User: My target is a PqqD family protein from a Gammaproteobacteria bacterium: MTSITLDDKPLKNDACRMEELDDEILLYHPGNNKTLYINKSASIIWQLCTGEQTVADIISLIKDAYPAQPDDLEQDVIATLTELKDNDAVTMH

My starting binder is a nanobody: QVQLQESGGGLVQAGGSLRLSCAKSGRGYRTILVGWFRQAPGKEREFVAAILVEADIPNYADSVKGRFTILRDKGMNTAYLQMNSLEPEDTAVYYCAAKLPSPRTGELEGFWGQGTQVTVSS

Modelled complex:
């Protein structure tokens, strides 16, 4: 069971490559040759994972940039980060 | 101290164009989020456009989509708002806003400019 907190600072795995193919977004992990298909929202979240911002900061930034977002944005961000972590696309610090 | 300074406002005829600039001065870290807001007399301040710098993906209010473009100069930490096909309803004070880590604490902090007047005559 993996638990992410609002104070965690996610860091994208620099070995992963993000590519857009045929209107799909792919995160390719060359170390294990796995490909993760993600949507636009997940790509934005992953790109914000610089290791310098907390999960709370990432949520705040998305709210500011997309003010029409639903009230459940926090749940969506945490679910996305959990999937990214489980696939070794981010680490928590 | 980080400060934001807007420029490029003025008077323009309906159908015309203006480009606003937002220059960051002072010592600080890279801007993470930059946006534009506007406030017309007697109305609340409203969102116009924003861009998350790392993702380089802009978002716009429905009222300005297709007419306004947020731009930034990667090398100079300057943001722009290109406003085309201006309408009298676009008349407002336009504010630049940014979020970036505070030089003192490293915590994410928001900053606002003083505003620049845009007046669109019919």
């Amino acid at each position: 069971m993996t638990s992410i907190t609002l104070d965690d600072k996610p860091l994208k795995n620099d070995a992963c490559r993000m590519e857009e193919l045929d209107d799909e977004i792919l995160l390719y992990h060359p170390g294990n040759n796995k490909t993760l298909y993600i949507n636009k929202s997940a790509s934005i979240i992953w790109q914000l994972c610089t290791g310098e911002q907390t999960v709370a900061d990432i949520i705040s930034l998305i709210k500011d940039a997309y003010p029409a977002q639903p009230d459940d944005l926090e749940q969506d961000v945490i679910a996305t980060l959990t999937e990214l972590k489980d696939n070794d696309a981010v680490t928590m610090h | 101290q980080v400060q934001l300074q807007e420029s490029g406002g003025g008077l323009v005829q309906a159908g015309g164009s203006l480009r606003l600039s937002c220059a960051k001065s002072g010592r600080g870290y890279r801007t993470i989020l930059v946006g534009w807001f506007r406030q017309a007399p007697g109305k609340e301040r409203e969102f116009v456009a924003a861009i998350l710098v790392e993702a380089d993906i802009p978002n716009y209010a429905d009222s300005v989509k297709g007419r306004f473009t947020i731009l930034r100069d990667k090398g100079m930490n300057t943001a722009y708002l290109q406003m085309n096909s201006l309408e009298p309803e676009d008349t407002a004070v336009y504010y630049c806003a940014a979020k970036l880590p505070s030089p003192r604490t490293g915590e994410l902090e928001g900053f606002w400019g003083q505003g620049t007047q845009v007046t669109v005559s019919s």

Where do they meet?

Reply: The site is mostly helical, spanning target Lys40 to Pro67. It mixes nonpolar residues (Ile44, Leu48, Leu61, Ala65) with acidic ones (Glu52, Asp57, Asp64). Numbering is sequential along each chain, not by an antibody scheme. All structures and binding effects here are computed, not measured.

User: Binder Ala50, in CDR2, rests against target Ala65. With methionine in its place, is binding predicted to drop?

Reply: Yes, sharply. No reliable binding arrangement emerges, perhaps because this spot has room only for a small side chain.

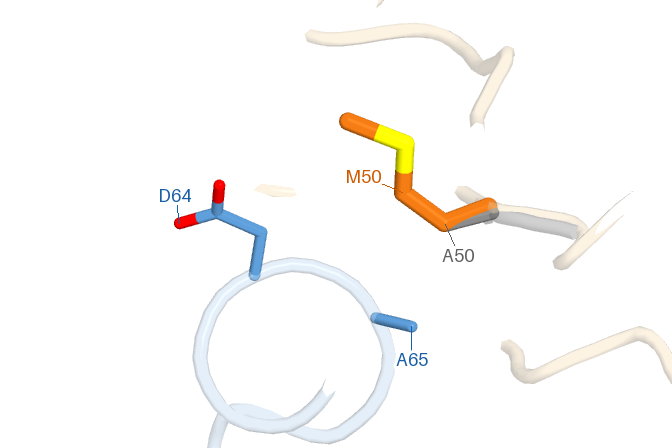
Methionine (orange) in place of Ala50 (gray), with target Asp64 and Ala65 (blue). Here and below, any dashes link polar atoms that lie close in one sampled model; only those that persist from model to model count as bonds in the text.

User: Binder Leu52, in CDR2, touches target Leu48, Leu61 and Ala65. How does glutamate in its place affect affinity?

Reply: Predicted affinity decreases greatly, and the binder cannot be placed with confidence. Burying a charge in this nonpolar patch is probably costly.

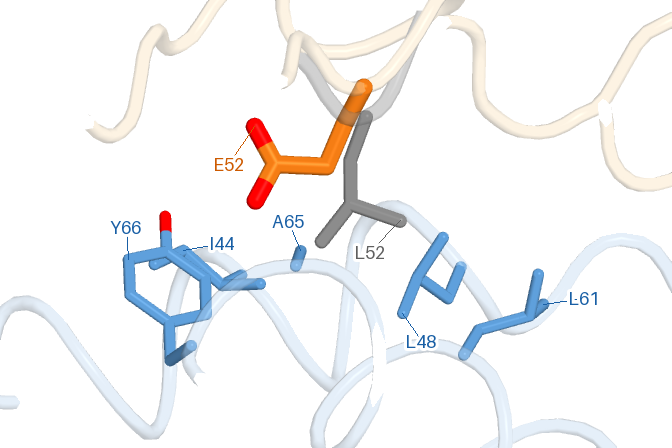
Glutamate in place of Leu52, overlaid on the earlier pose, with target Leu48, Leu61 and Ala65.

User: Binder Leu108, in CDR3, lies against target Asp57 and Leu61. Would you expect aspartate in its place to help?

Reply: No, it is expected to hinder binding severely, leaving no convincing complex. Aspartate likely sacrifices nonpolar contact and repels target Asp57.

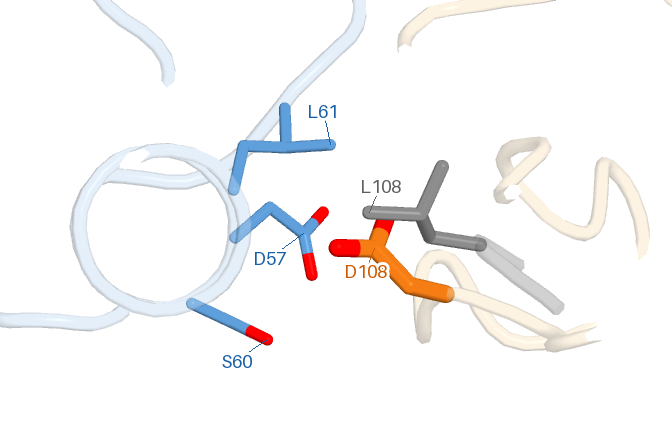
Aspartate in place of Leu108, overlaid on the earlier pose, with target Asp57, Ser60 and Leu61.

User: Binder Lys99, in CDR3, hydrogen-bonds to target Ser60 and forms a salt bridge with Asp64. Does a candidate with arginine there bind less well than the parent sequence?

Reply: No, it is predicted to bind better, and becomes the parent sequence. Arginine keeps both interactions and also reaches target Leu61, which may explain the gain.

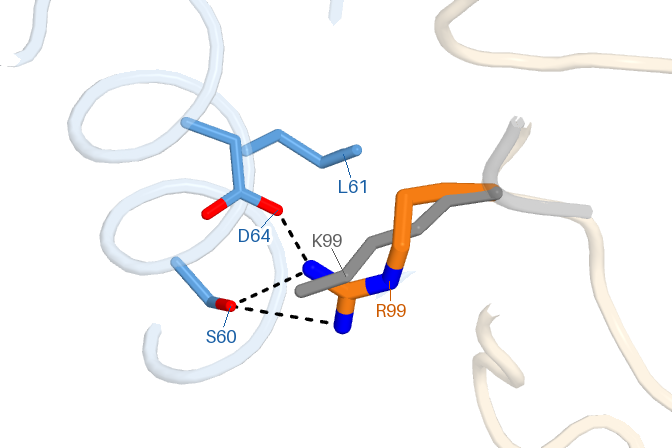
Arginine in place of Lys99, with target Ser60, Leu61 and Asp64.

User: Can aspartate in place of binder Leu52, which contacts target Leu48, Leu61 and Ala65, out-bind this parent sequence?

Reply: No, its predicted binding falls far short, with no dependable pose. Like glutamate, it puts charge where a hydrophobic side chain seems needed.

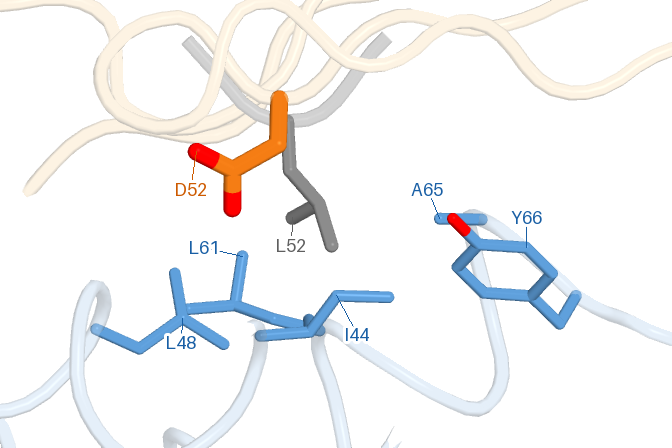
Aspartate in place of Leu52, overlaid on the earlier pose, with target Leu48, Leu61 and Ala65.

User: Binder Glu54, in CDR2, leans on target Thr50. What would you expect from aspartate in its place?

Reply: Expect stronger binding, so this replacement is kept. Aspartate only grazes target Gln47, Leu48 and Thr50. The shorter acid may fit more easily, but these contacts do not explain the gain.

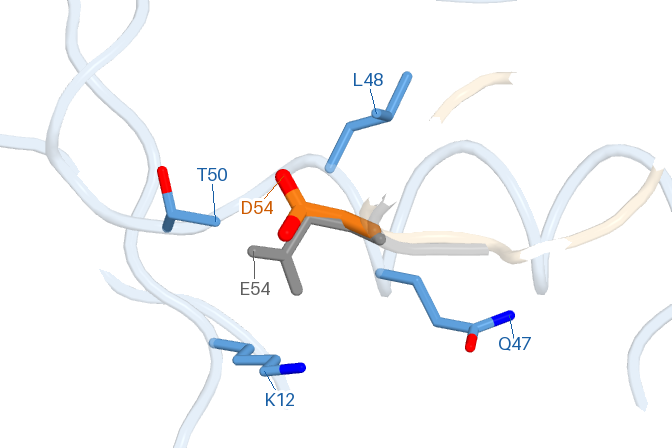
Aspartate in place of Glu54, with target Lys12, Gln47, Leu48 and Thr50.

User: Binder Ile32, in CDR1, currently touches target Leu61. Assume leucine takes its place. Is binding predicted to drop?

Reply: No, it is predicted to rise, and leucine joins the parent sequence. It meets both target Gln53 and Leu61, so branching farther from the backbone may suit this surface.

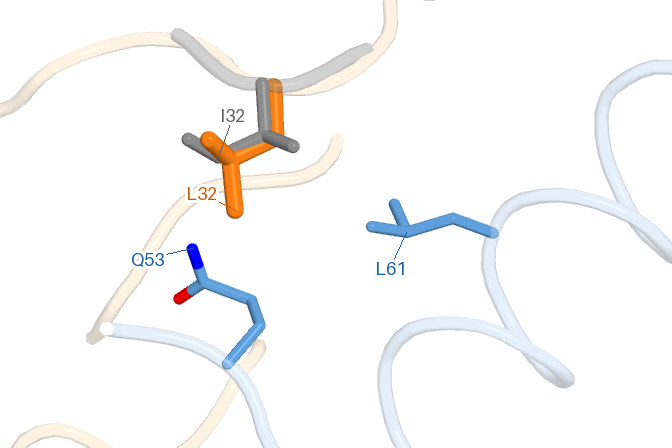
Leucine in place of Ile32, with target Gln53 and Leu61.

User: Evaluate arginine in place of binder Pro58, a CDR2 residue that just brushes target Tyr66.

Reply: Computed affinity decreases greatly. Arginine also only brushes that tyrosine, but the binder shifts and its Ala55 loses contact with target Gln47. Proline may be holding the loop in shape.

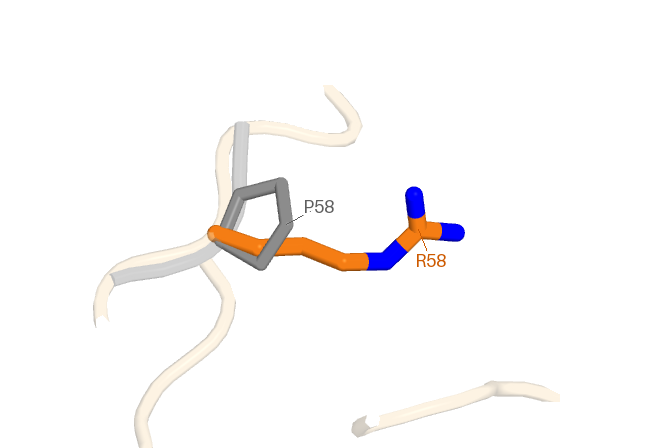
Arginine in place of Pro58, with the old binder overlaid on the new pose and no target residue close enough to draw.

User: Binder Arg99 engages target Ser60, Leu61 and Asp64. Would asparagine in its place help?

Reply: No, it is predicted to hinder binding badly, and the binder's placement becomes uncertain. Short and neutral, asparagine cannot form the salt bridge, which is the likely cost.

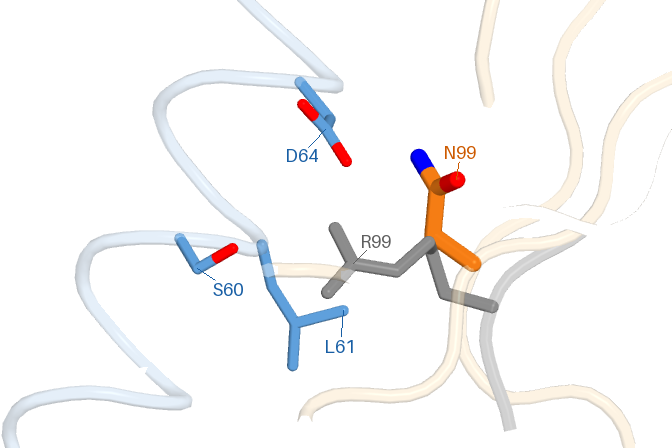
Asparagine in place of Arg99, overlaid on the earlier pose, with target Ser60, Leu61 and Asp64.

User: Binder Leu33, in CDR1, sits against target Leu61, Asp64 and Ala65. Does a candidate with methionine there bind less well?

Reply: No, it is predicted to bind about as well, so leucine stays. Methionine keeps only the contact with target Asp64, while binder Leu52 gains one with target Tyr66, possibly compensating.

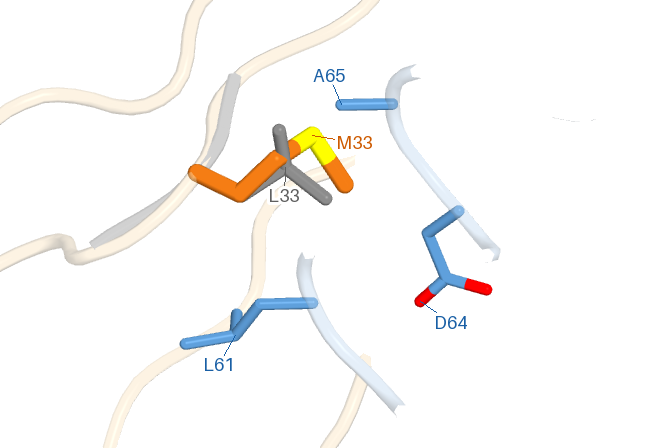
Methionine in place of Leu33, with target Leu61, Asp64 and Ala65.

User: With lysine back in place of binder Arg99, against target Ser60, Leu61 and Asp64, can the candidate out-bind the parent sequence?

Reply: No, the prediction is roughly a tie, and arginine stays. Lysine keeps the hydrogen bond and salt bridge, and now also nestles against target Leu61 and Asp64. Arginine's earlier advantage may therefore depend on the surrounding residues.

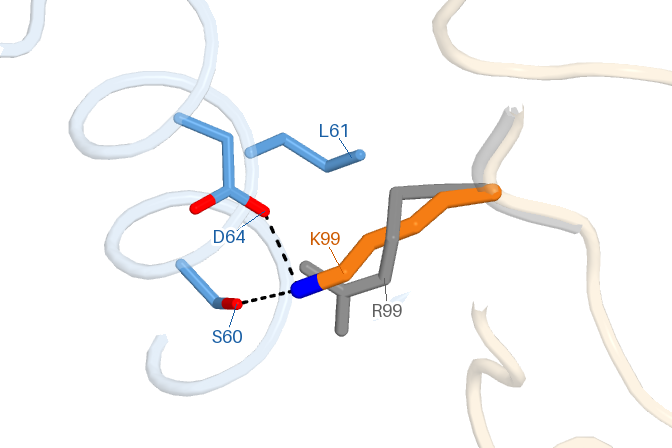
Lysine in place of Arg99, with target Ser60, Leu61 and Asp64.

User: Binder Arg30, in CDR1, forms a salt bridge with target Glu52. What would you expect from glutamine in its place?

Reply: Expect much weaker binding, with no trustworthy bound structure. Glutamine is polar but uncharged, suggesting that the charge pair matters.

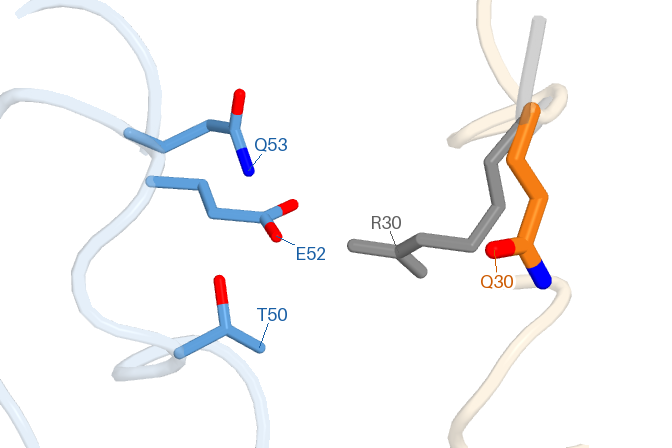
Glutamine in place of Arg30, overlaid on the earlier pose, with target Thr50, Glu52 and Gln53.

User: Assume glycine in place of binder Arg99, the partner of target Ser60, Leu61 and Asp64. Is binding predicted to drop?

Reply: Yes, steeply, and no clear pose results. Glycine removes the side chain behind those contacts and may also loosen CDR3.

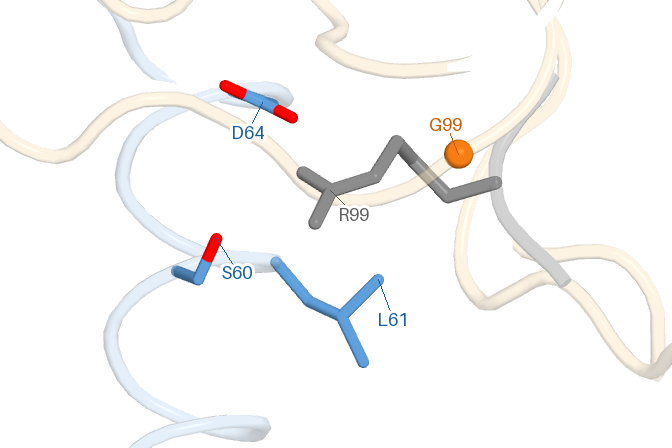
Glycine in place of Arg99, overlaid on the earlier pose, with target Ser60, Leu61 and Asp64.

User: Binder Asp54 now rests on target Leu48. Evaluate threonine in its place.

Reply: Predicted affinity decreases greatly. Threonine contacts target Thr50 instead, and binder Ala55 loses its contact with target Ile44. Losing the charge or adding a branch near the backbone may unsettle this loop.

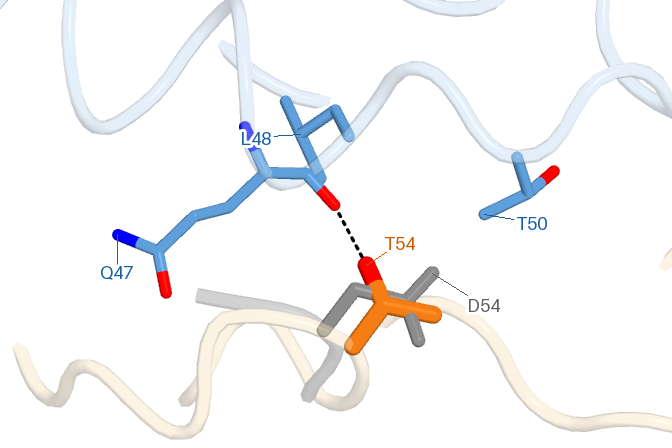
Threonine in place of Asp54, with target Gln47, Leu48 and Thr50.

User: Binder Pro101, in CDR3, skims target Gln53. Would you expect alanine in its place to help?

Reply: No, predicted binding seems unaffected, so proline stays. Alanine makes the same faint contact, suggesting this position contributes little.

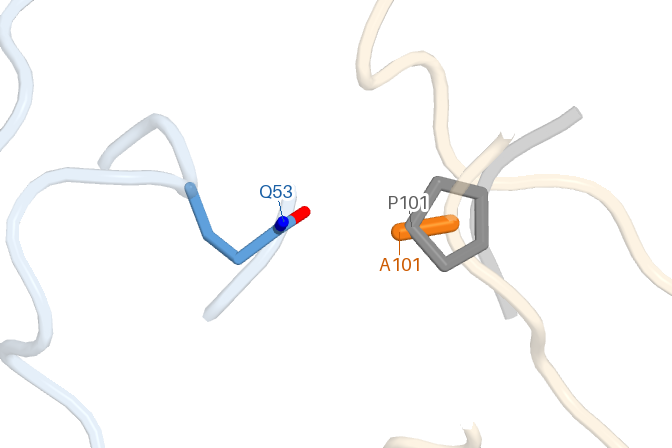
Alanine in place of Pro101, with target Gln53.

User: Does a candidate with tyrosine in place of binder Arg99, which meets target Ser60, Leu61 and Asp64, bind less well?

Reply: Yes, far less well in the prediction, which gives no well-defined complex. Bulk and a hydroxyl group apparently cannot stand in for a flexible, positive side chain.

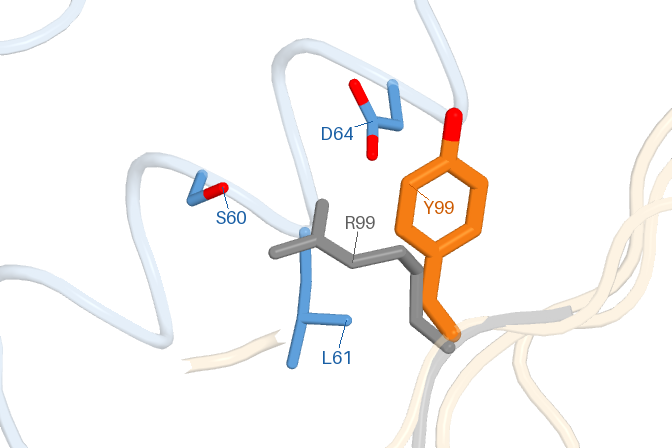
Tyrosine in place of Arg99, overlaid on the earlier pose, with target Ser60, Leu61 and Asp64.

User: Which candidate is best overall?

Reply: The one with leucine in place of Ile32, aspartate in place of Glu54 and arginine in place of Lys99. It is predicted to bind far better than the starting nanobody, with a confidently modelled interface.

Its sequence is: QVQLQESGGGLVQAGGSLRLSCAKSGRGYRTLLVGWFRQAPGKEREFVAAILVDADIPNYADSVKGRFTILRDKGMNTAYLQMNSLEPEDTAVYYCAARLPSPRTGELEGFWGQGTQVTVSS

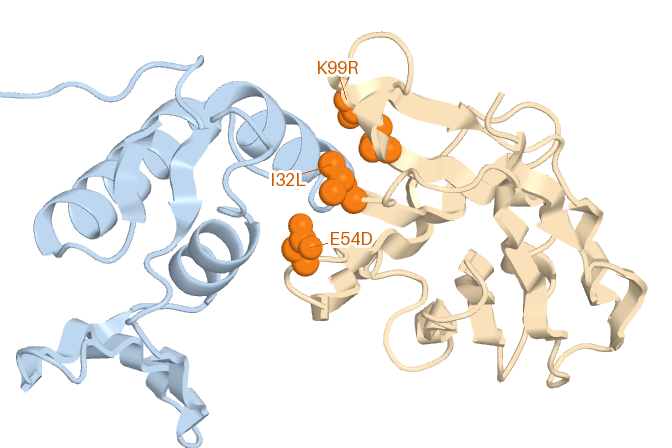
The final complex, with the target pale blue, the binder pale orange and the replaced side chains as orange spheres.

User: What does this target want from a binder?

Reply: The predictions favor a hydrophobic center, with binder leucines 32, 33, 52 and 108 gathered around target Leu61 and a small Ala50 against target Ala65. Methionine is tolerated at binder position 33.

They also favor long, positive side chains facing two target acids: binder Arg30 for target Glu52, and arginine or lysine at binder position 99 for target Asp64. In CDR2, they prefer Asp54 to glutamate or threonine, and Pro58 to arginine. Binder Phe47, Ala55 and Ile57 add contacts, and Asn59 hydrogen-bonds to the backbone of target Ala65, though no replacement tests these four.

The predictions argue against acids at binder positions 52 and 108, bulk at 50, and loss of positive charge at 30 or 99.